The target is a tripartite tricarboxylate transporter substrate binding protein from Pseudomonadota.

Target sequence: MKTLFVLAATAAIAITAQAQDWPQRPVRVIVPFAAGASPDILARIVNDKLAARIGQPLIVENKPGAGGNSGTDQASKAAPDGYTFLLSVNAPLVYNTVLYKNLPYDPFKDLVPVSLAATTPNVCAVSNGMNVESVKGWLDAMKRNPGQFNFASTGNGSISHLGVELIKLKTQSFAVHIPYASSGQAVTAIIQGDVQFACLPPVSVMPQAKAGRLKAIAVTSAECSALLPELPTLRESGLPDIQAVPWFAYMAPKGTPDAIVQRMSREIAAVLKDPEVQKRLQTAYFDPVGSTPEALAKFMGEELRRWKPVIERTGLKPD

Starting minibinder: MTRRERLEREFDDTAFRLEAWAEYYRIVERDTGGDPTEEFKRAYRRMRRLYLRRLAELEAALNE

Folding the sequences together gives this model.
């Protein structure tokens, strides 16, 4: 009986010491998209204050490729020692498990959730050449001009792609999908008239809309955004089943000690409540969340249940 | 860009759009249980006709 109590006390001390001793060196944060993309911007805003709180630098490593799959796969295979984390998004963390038959990782098995860091309300924008100022005008133009319009996205299977495909199905309208490597390139394509519309991150859209180079007409969030109070939702325009927002989540490799995961989650949540961080997030059009690991796990499961039938209905294929 | 290069690009773009539209029509047929709206059916038939005509014109121009 005395030996059992000594073993239990030893295990409890070891768990506590492991969390208190971490981190003792720089931490990698893999971002599976290019520098300057929304997840990269978010990671750099959070990591700046996070480094001060944990006492070690966080090094952002941009690993783009295959719509975020390459970098996410790489993170899923990293040592589960608390020195590699991933900041990824909707498609590599959920949608690609439906889109790809042979995805080289499983985000539900090979990664553990750390925190849902933020969301952003995508903005549906139209080219000036469409001569529309509302969601109704936009949808009417698509129906009157079948086959004539292109729309941009941030990549095949991205939420900016899936959101518009759902709009098309709900309205029985057609436009050709043109994927771009970045939201900036997609916005430029709208301005130049190469595509006629897109639903894209507001950090890329809103400066150009304010300059009059294109028209912002709606947000893709379920509720009006405090970040963009002048824009209606798609629900207010007769599309109540459409909620299509980018979300950004920290993940760790499967097997990362729970004490480290829980500490990182708490530190991220604390950073997201910092007033200076909130101001930088607001300027970049991010809504801070700062979830627990358990809340993120539940959220990802809900996202899979919601979007799996949509992906199957649209007949989308990888690449 | 030369005239031939411009015509080849327009042919490829028109062919791509026709194929994309036909694939999407099949998706909507499946989604609606074989019953797309009459507006959608008319839109498909009109654009298919226009694209096939344009492809024939471009093919003739490229063979001159």

Nothing here is measured in a lab: the structures are predicted, and each effect is called from the modelled interface.

The first variant changes binder Trp21 to Glu, in helix 1, and is predicted to boost affinity greatly. The tryptophan lies against target Pro146 and Phe174, while the glutamate lies along Phe174 and Val176. Binder Arg17 gains a hydrogen bond to the backbone of target Phe149, and binder Ala20 and Tyr24 pick up contacts too. The bulky indole may have kept the helix from settling against the target. This becomes the working design.

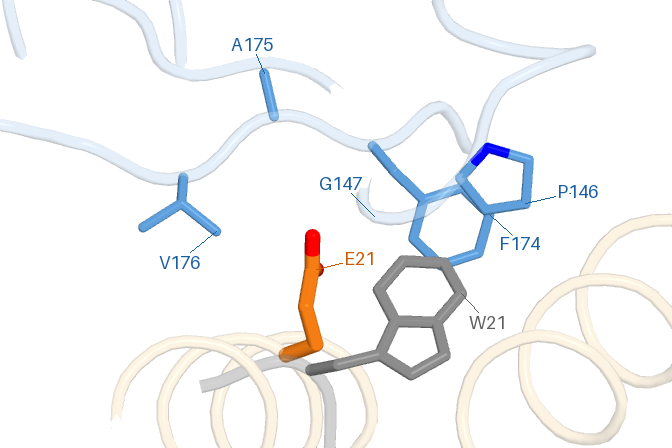
Trp21 to Glu, with the old side chain gray, the new one orange, and target residues including Pro146, Phe174 and Val176 blue. Each close-up shows one of several predicted models, with close polar atoms joined by dashes; the text goes by what most predictions agree on, which may be fewer bonds.

The Tyr24 to His variant is modelled as a far worse binder than the working design and is dropped. Tyr24, on helix 1, rests against target Lys168, Ser173 and Phe174 and hydrogen bonds to the backbones of the first two. With histidine, the binder cannot be placed reliably, so I can only suggest that a smaller, more polar ring fills this site poorly.

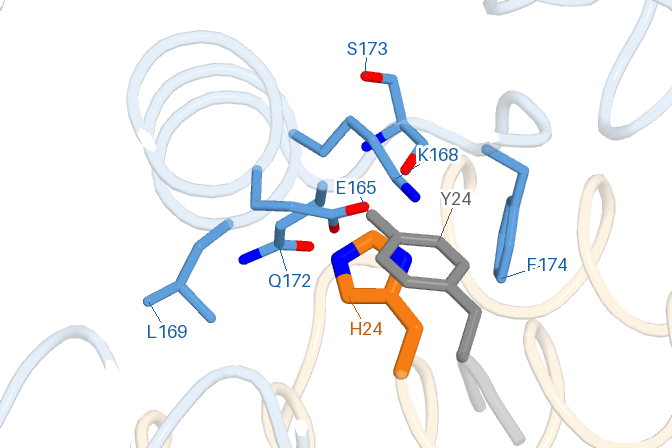
Tyr24 to His, with target Lys168, Ser173 and Phe174.

Judged against the working design, Ala20 to Lys confers sharply diminished predicted binding, so alanine stays. The helix 1 alanine touches target Val176, whereas the lysine finds no lasting partner. Further along the helix, binder Ile27 loses target Leu316 and binder Arg30 loses target Thr314, suggesting that the long side chain disturbs how the helix sits in this background.

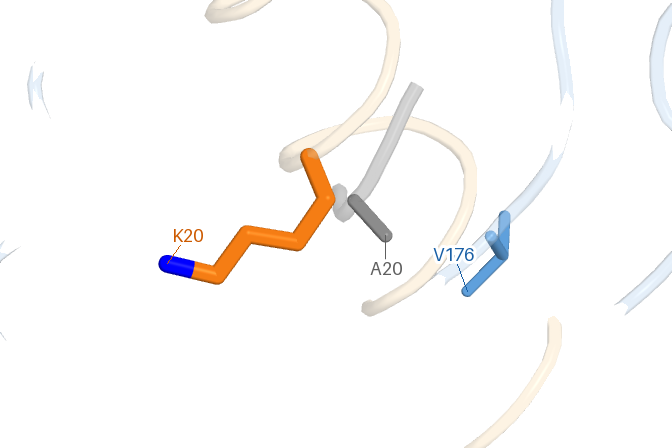
Ala20 to Lys beside target Val176.

Incorporating Asp31 to Leu is expected to reduce affinity, and it is not kept. Near the end of helix 1, the aspartate forms a salt bridge with target Arg313. Leucine still touches target Leu169 and Arg313 but cannot pair with the charge, which probably contributes to the loss. Binder Arg30 also moves its hydrogen bond from the backbone of target Thr314 to that of Arg313.

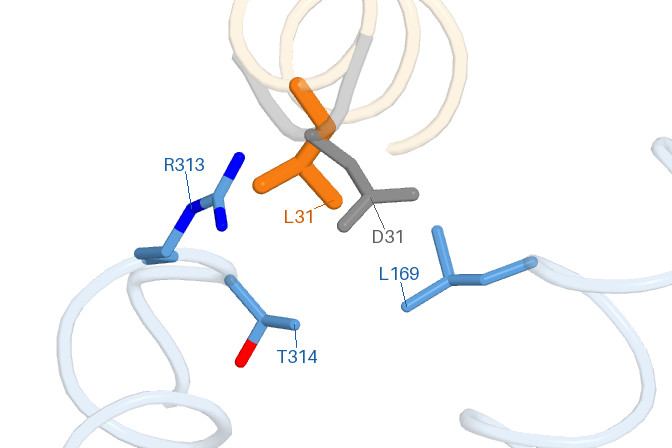
Asp31 to Leu, with target Leu169, Arg313 and Thr314.

The variant combining Ala20 to Lys with Leu50 to Arg is predicted to bind better, and both substitutions enter the working design. On helix 2, Leu50 has no consistent contact, but arginine reaches the backbone of target Pro146 with a hydrogen bond. Lys20 now lies against target Val176 and hydrogen bonds to the backbone of Asp319. Since the lysine alone fares badly, Arg50 appears to make the difference, perhaps by holding the binder where Lys20 can be useful.

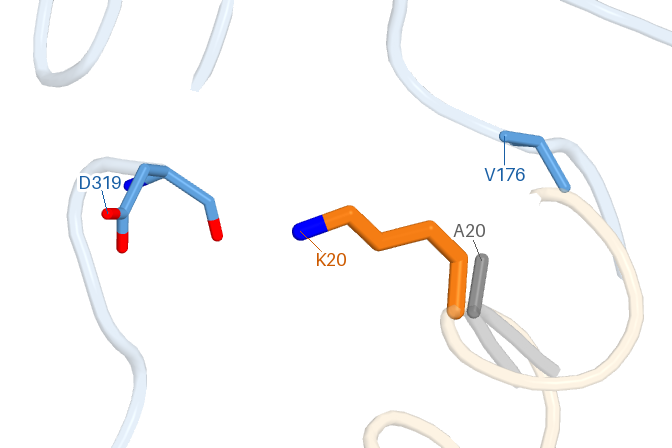
Ala20 to Lys, with target Val176 and Asp319.

Compared with the new working design, Asp35 to Glu confers essentially no change in computed binding and is not adopted here. Neither side chain engages the target from this loop, and the charge is the same, so the extra methylene presumably has little to affect.

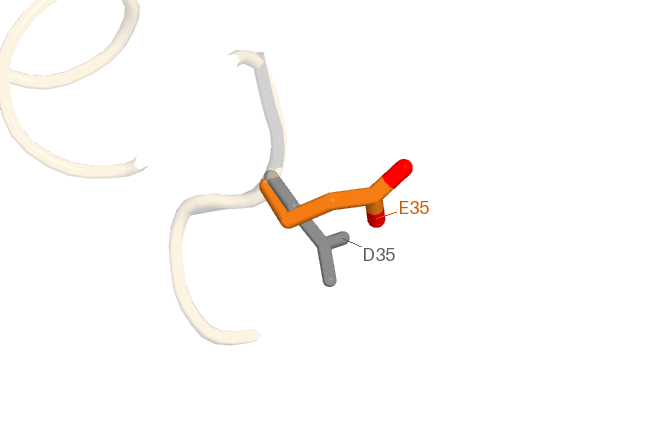
Asp35 to Glu, with no target residue near enough to draw.

Introducing Lys20 to Phe together with Phe40 to Met is predicted to cut affinity severely, and the pair is discarded. In the working design, Lys20 contacts target Val176 and Asp319, while Phe40 on helix 2 covers target Gln172 and Phe174. The variant has no dependable bound arrangement. Either a rigid ring replacing the flexible amine or the loss of the helix 2 ring could be responsible.

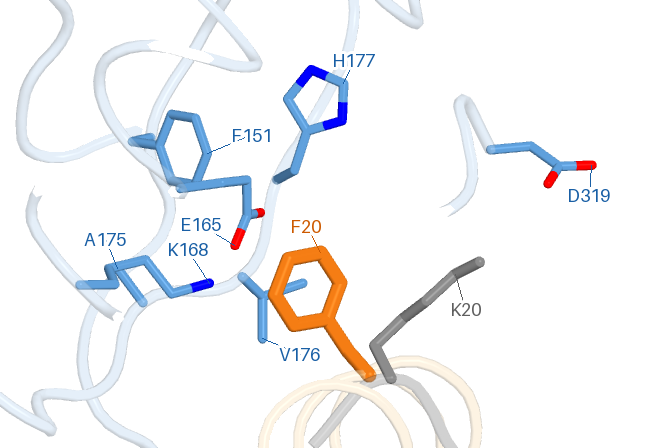
Lys20 to Phe laid onto the earlier design's pose, near target Lys168, Val176 and Asp319.

The Glu21 to Ile variant comes out as a much weaker binder in the model, so glutamate stays. Isoleucine trades target Val176 for Pro146 and Phe174, the same partners the original tryptophan has. Binder Arg17 and Lys20 lose their hydrogen bonds to the backbones of target Phe149 and Asp319, respectively. I infer that a hydrophobic residue here draws the helix into a less favorable position, so size is probably only part of the problem with tryptophan.

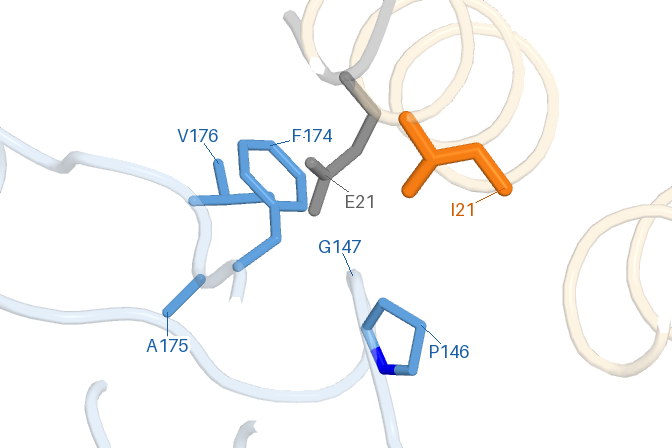
Glu21 to Ile, with target Pro146, Phe174 and Val176.

Relative to the working design, Asp31 to Asn plus Tyr44 to Met gives greatly diminished predicted binding, and neither is kept. Asparagine hydrogen bonds to target Arg313 but, being neutral, gives up the salt bridge. On helix 2, methionine preserves the tyrosine's contact with target Phe174, though without a ring. Binder Lys20 also lets go of target Val176 and Asp319. The lost charge fits the leucine result, but either substitution could contribute.

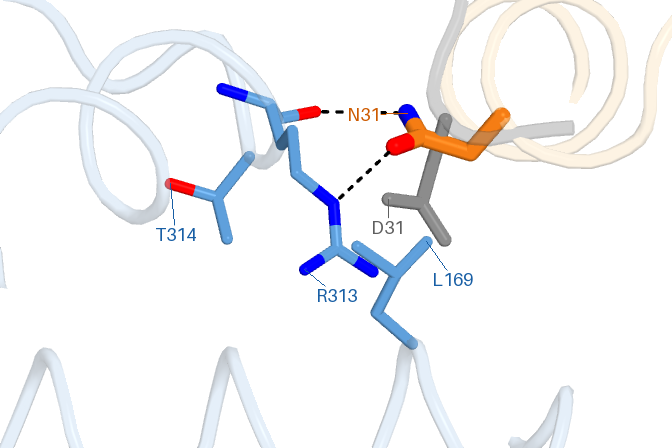
Asp31 to Asn, with target Leu169, Arg313 and Thr314.

Pairing Asp31 to Asn with Phe40 to Leu is expected to lower affinity drastically, leaving the working design unchanged. This removes both the charge facing target Arg313 and the ring over target Gln172 and Phe174. The binder's placement is too uncertain to read new contacts, and the two effects cannot be separated.

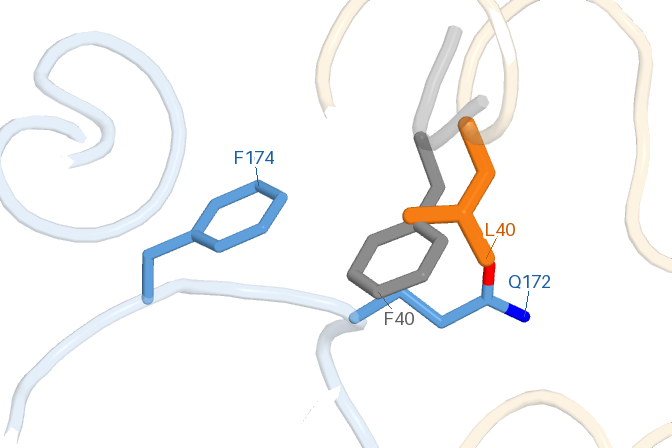
Phe40 to Leu laid onto the earlier design's pose, with target Gln172 and Phe174.

The variant carrying Tyr24 to Phe and Asp35 to Glu is computed to be a better binder and becomes the working design. Phenylalanine gives up the tyrosine's hydrogen bonds to the target backbone, but stays against target Lys168 and Phe174 and adds Leu169. Glu35 still has no regular partner and is neutral alone, so Phe24 probably earns the credit. Taken with the histidine result, this suggests that the site values a hydrophobic ring more than hydrogen bonding.

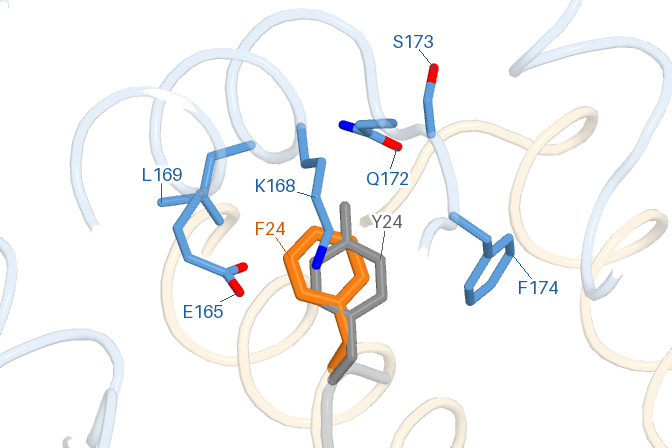
Tyr24 to Phe, with target Lys168, Leu169 and Phe174.

Judged against that design, Val28 to Arg confers much poorer modelled binding and is set aside. Both side chains touch target Gln172 from helix 1, so that contact does not explain the drop. However, binder Ile27 loses target Leu316 and binder Arg30 loses target Thr314. Accommodating a long, charged residue may push this end of the helix away.

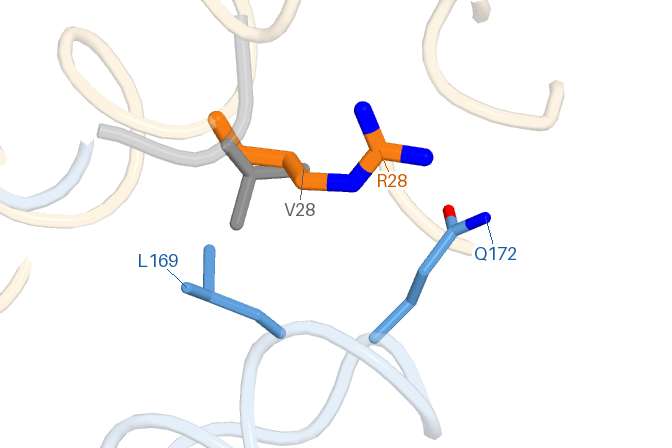
Val28 to Arg, with target Leu169 and Gln172.

Incorporating Lys20 to Met and Glu21 to Ile is predicted to reduce affinity steeply, and both are rejected. Methionine moves from target Val176 to Phe174 and lacks the amine that bonds to target Asp319, while isoleucine again sits on target Pro146 and Phe174. The whole binder shifts, and its Arg17 loses the bond to target Phe149. Ile21 is already damaging alone in an earlier design, so the methionine's share is unclear.

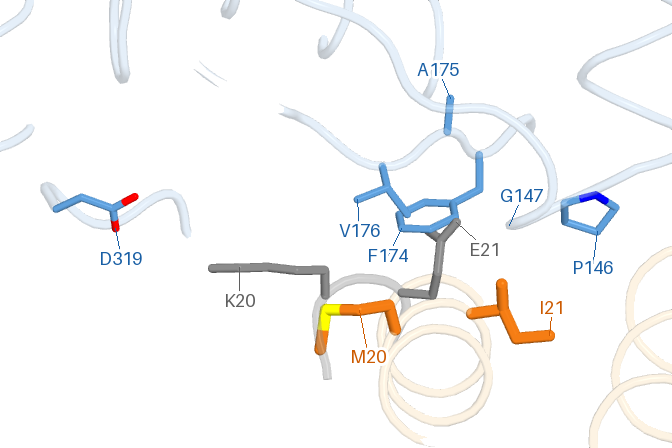
Lys20 to Met and Glu21 to Ile, with target Pro146, Phe174, Val176 and Asp319.

With Ile27 to Phe and Tyr44 to Phe, the variant is a worse predicted binder and is not carried forward. Ile27, on helix 1, nestles among target Leu169, Thr314 and Leu316, and the larger ring exchanges Leu316 for Arg313. Binder Arg30 also comes off target Thr314. Phe44 keeps its contact with target Phe174, so the contacts hint at a poorer fit at position 27, although neither substitution is tested alone.

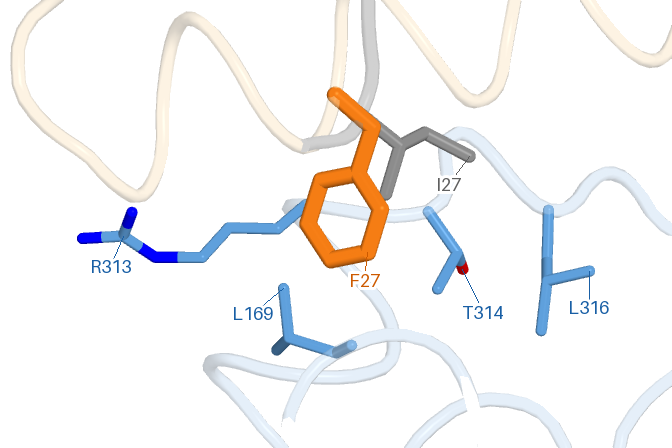
Ile27 to Phe, with target Leu169, Arg313, Thr314 and Leu316.

Against the working design, Arg17 to Tyr with Arg30 to Ala confers diminished computed binding, so both helix 1 arginines stay. Tyrosine retains the hydrogen bond to target Asn150 and the contact with Val176, but not the bonds to the backbones of Gly147 and Phe149. Alanine loses Arg30's hold on target Thr314. Both changes remove long hydrogen bond donors, and either may account for the decline.

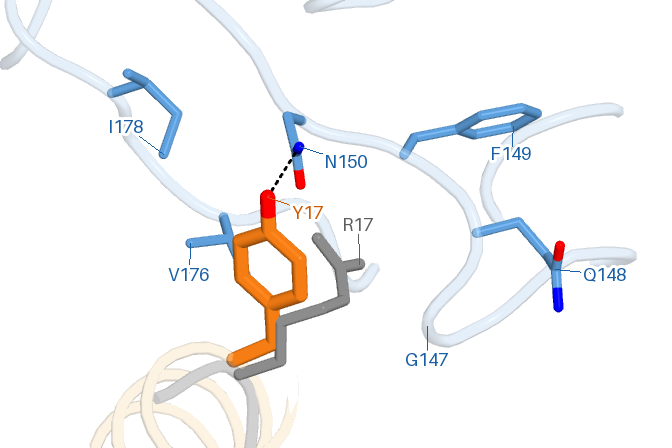
Arg17 to Tyr, with target Gly147, Phe149, Asn150 and Val176.

Introducing Ile27 to Glu and Arg50 to Glu is expected to weaken affinity greatly, and the pair is dropped. Glu27 keeps only target Thr314, leaving the hydrophobic Leu169 and Leu316. Glu50 cannot donate a hydrogen bond to the carbonyl of target Pro146, and binder Tyr51 no longer rests against target Gly147. A carboxylate plausibly suits neither site, though their separate costs are unknown.

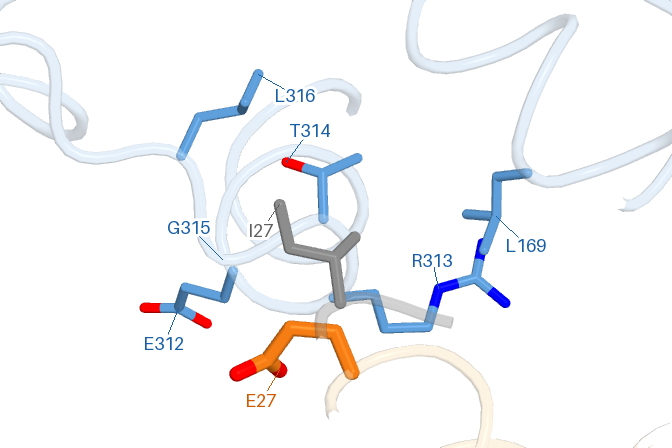
Ile27 to Glu, with target Leu169, Thr314 and Leu316.

The best design overall carries Trp21 to Glu, Ala20 to Lys, Leu50 to Arg, Tyr24 to Phe and the apparently neutral Asp35 to Glu. It is predicted to bind far better than the start, with a confidently modelled interface.

Final sequence: MTRRERLEREFDDTAFRLEKEAEFYRIVERDTGGEPTEEFKRAYRRMRRRYLRRLAELEAALNE

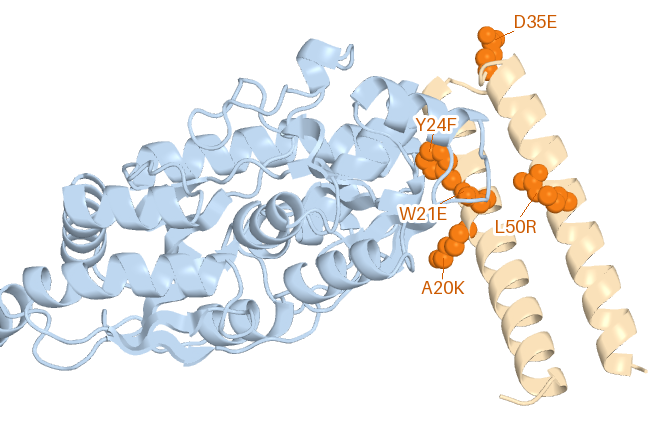
The final complex, with the target pale blue, the binder pale orange and the substituted side chains as orange spheres.

The predictions favor a binder with a snug nonpolar center. On helix 1, that means Phe24 against target Lys168, Leu169 and Phe174, aliphatic Ile27 against target Leu169 and Leu316, and compact Val28 beside target Gln172. From helix 2, Phe40, Tyr44 and Met47 gather around target Phe174. Position 21 does best with glutamate, despite its hydrophobic neighbors on the target.

Around that center, the predictions favor long donors that reach the target backbone: binder Arg17 to Gly147 and Phe149, Arg30 to Thr314, Arg50 to Pro146 and, with Arg50 present, Lys20 to Asp319. They also favor a negative charge at binder position 31, opposite target Arg313. They argue against tryptophan or isoleucine at 21, histidine at 24, arginine at 28 and a neutral residue at 31. More tentatively, since the evidence comes from paired substitutions, they disfavor a ring or an acid at 27, an acid at 50 and losing the ring at 40.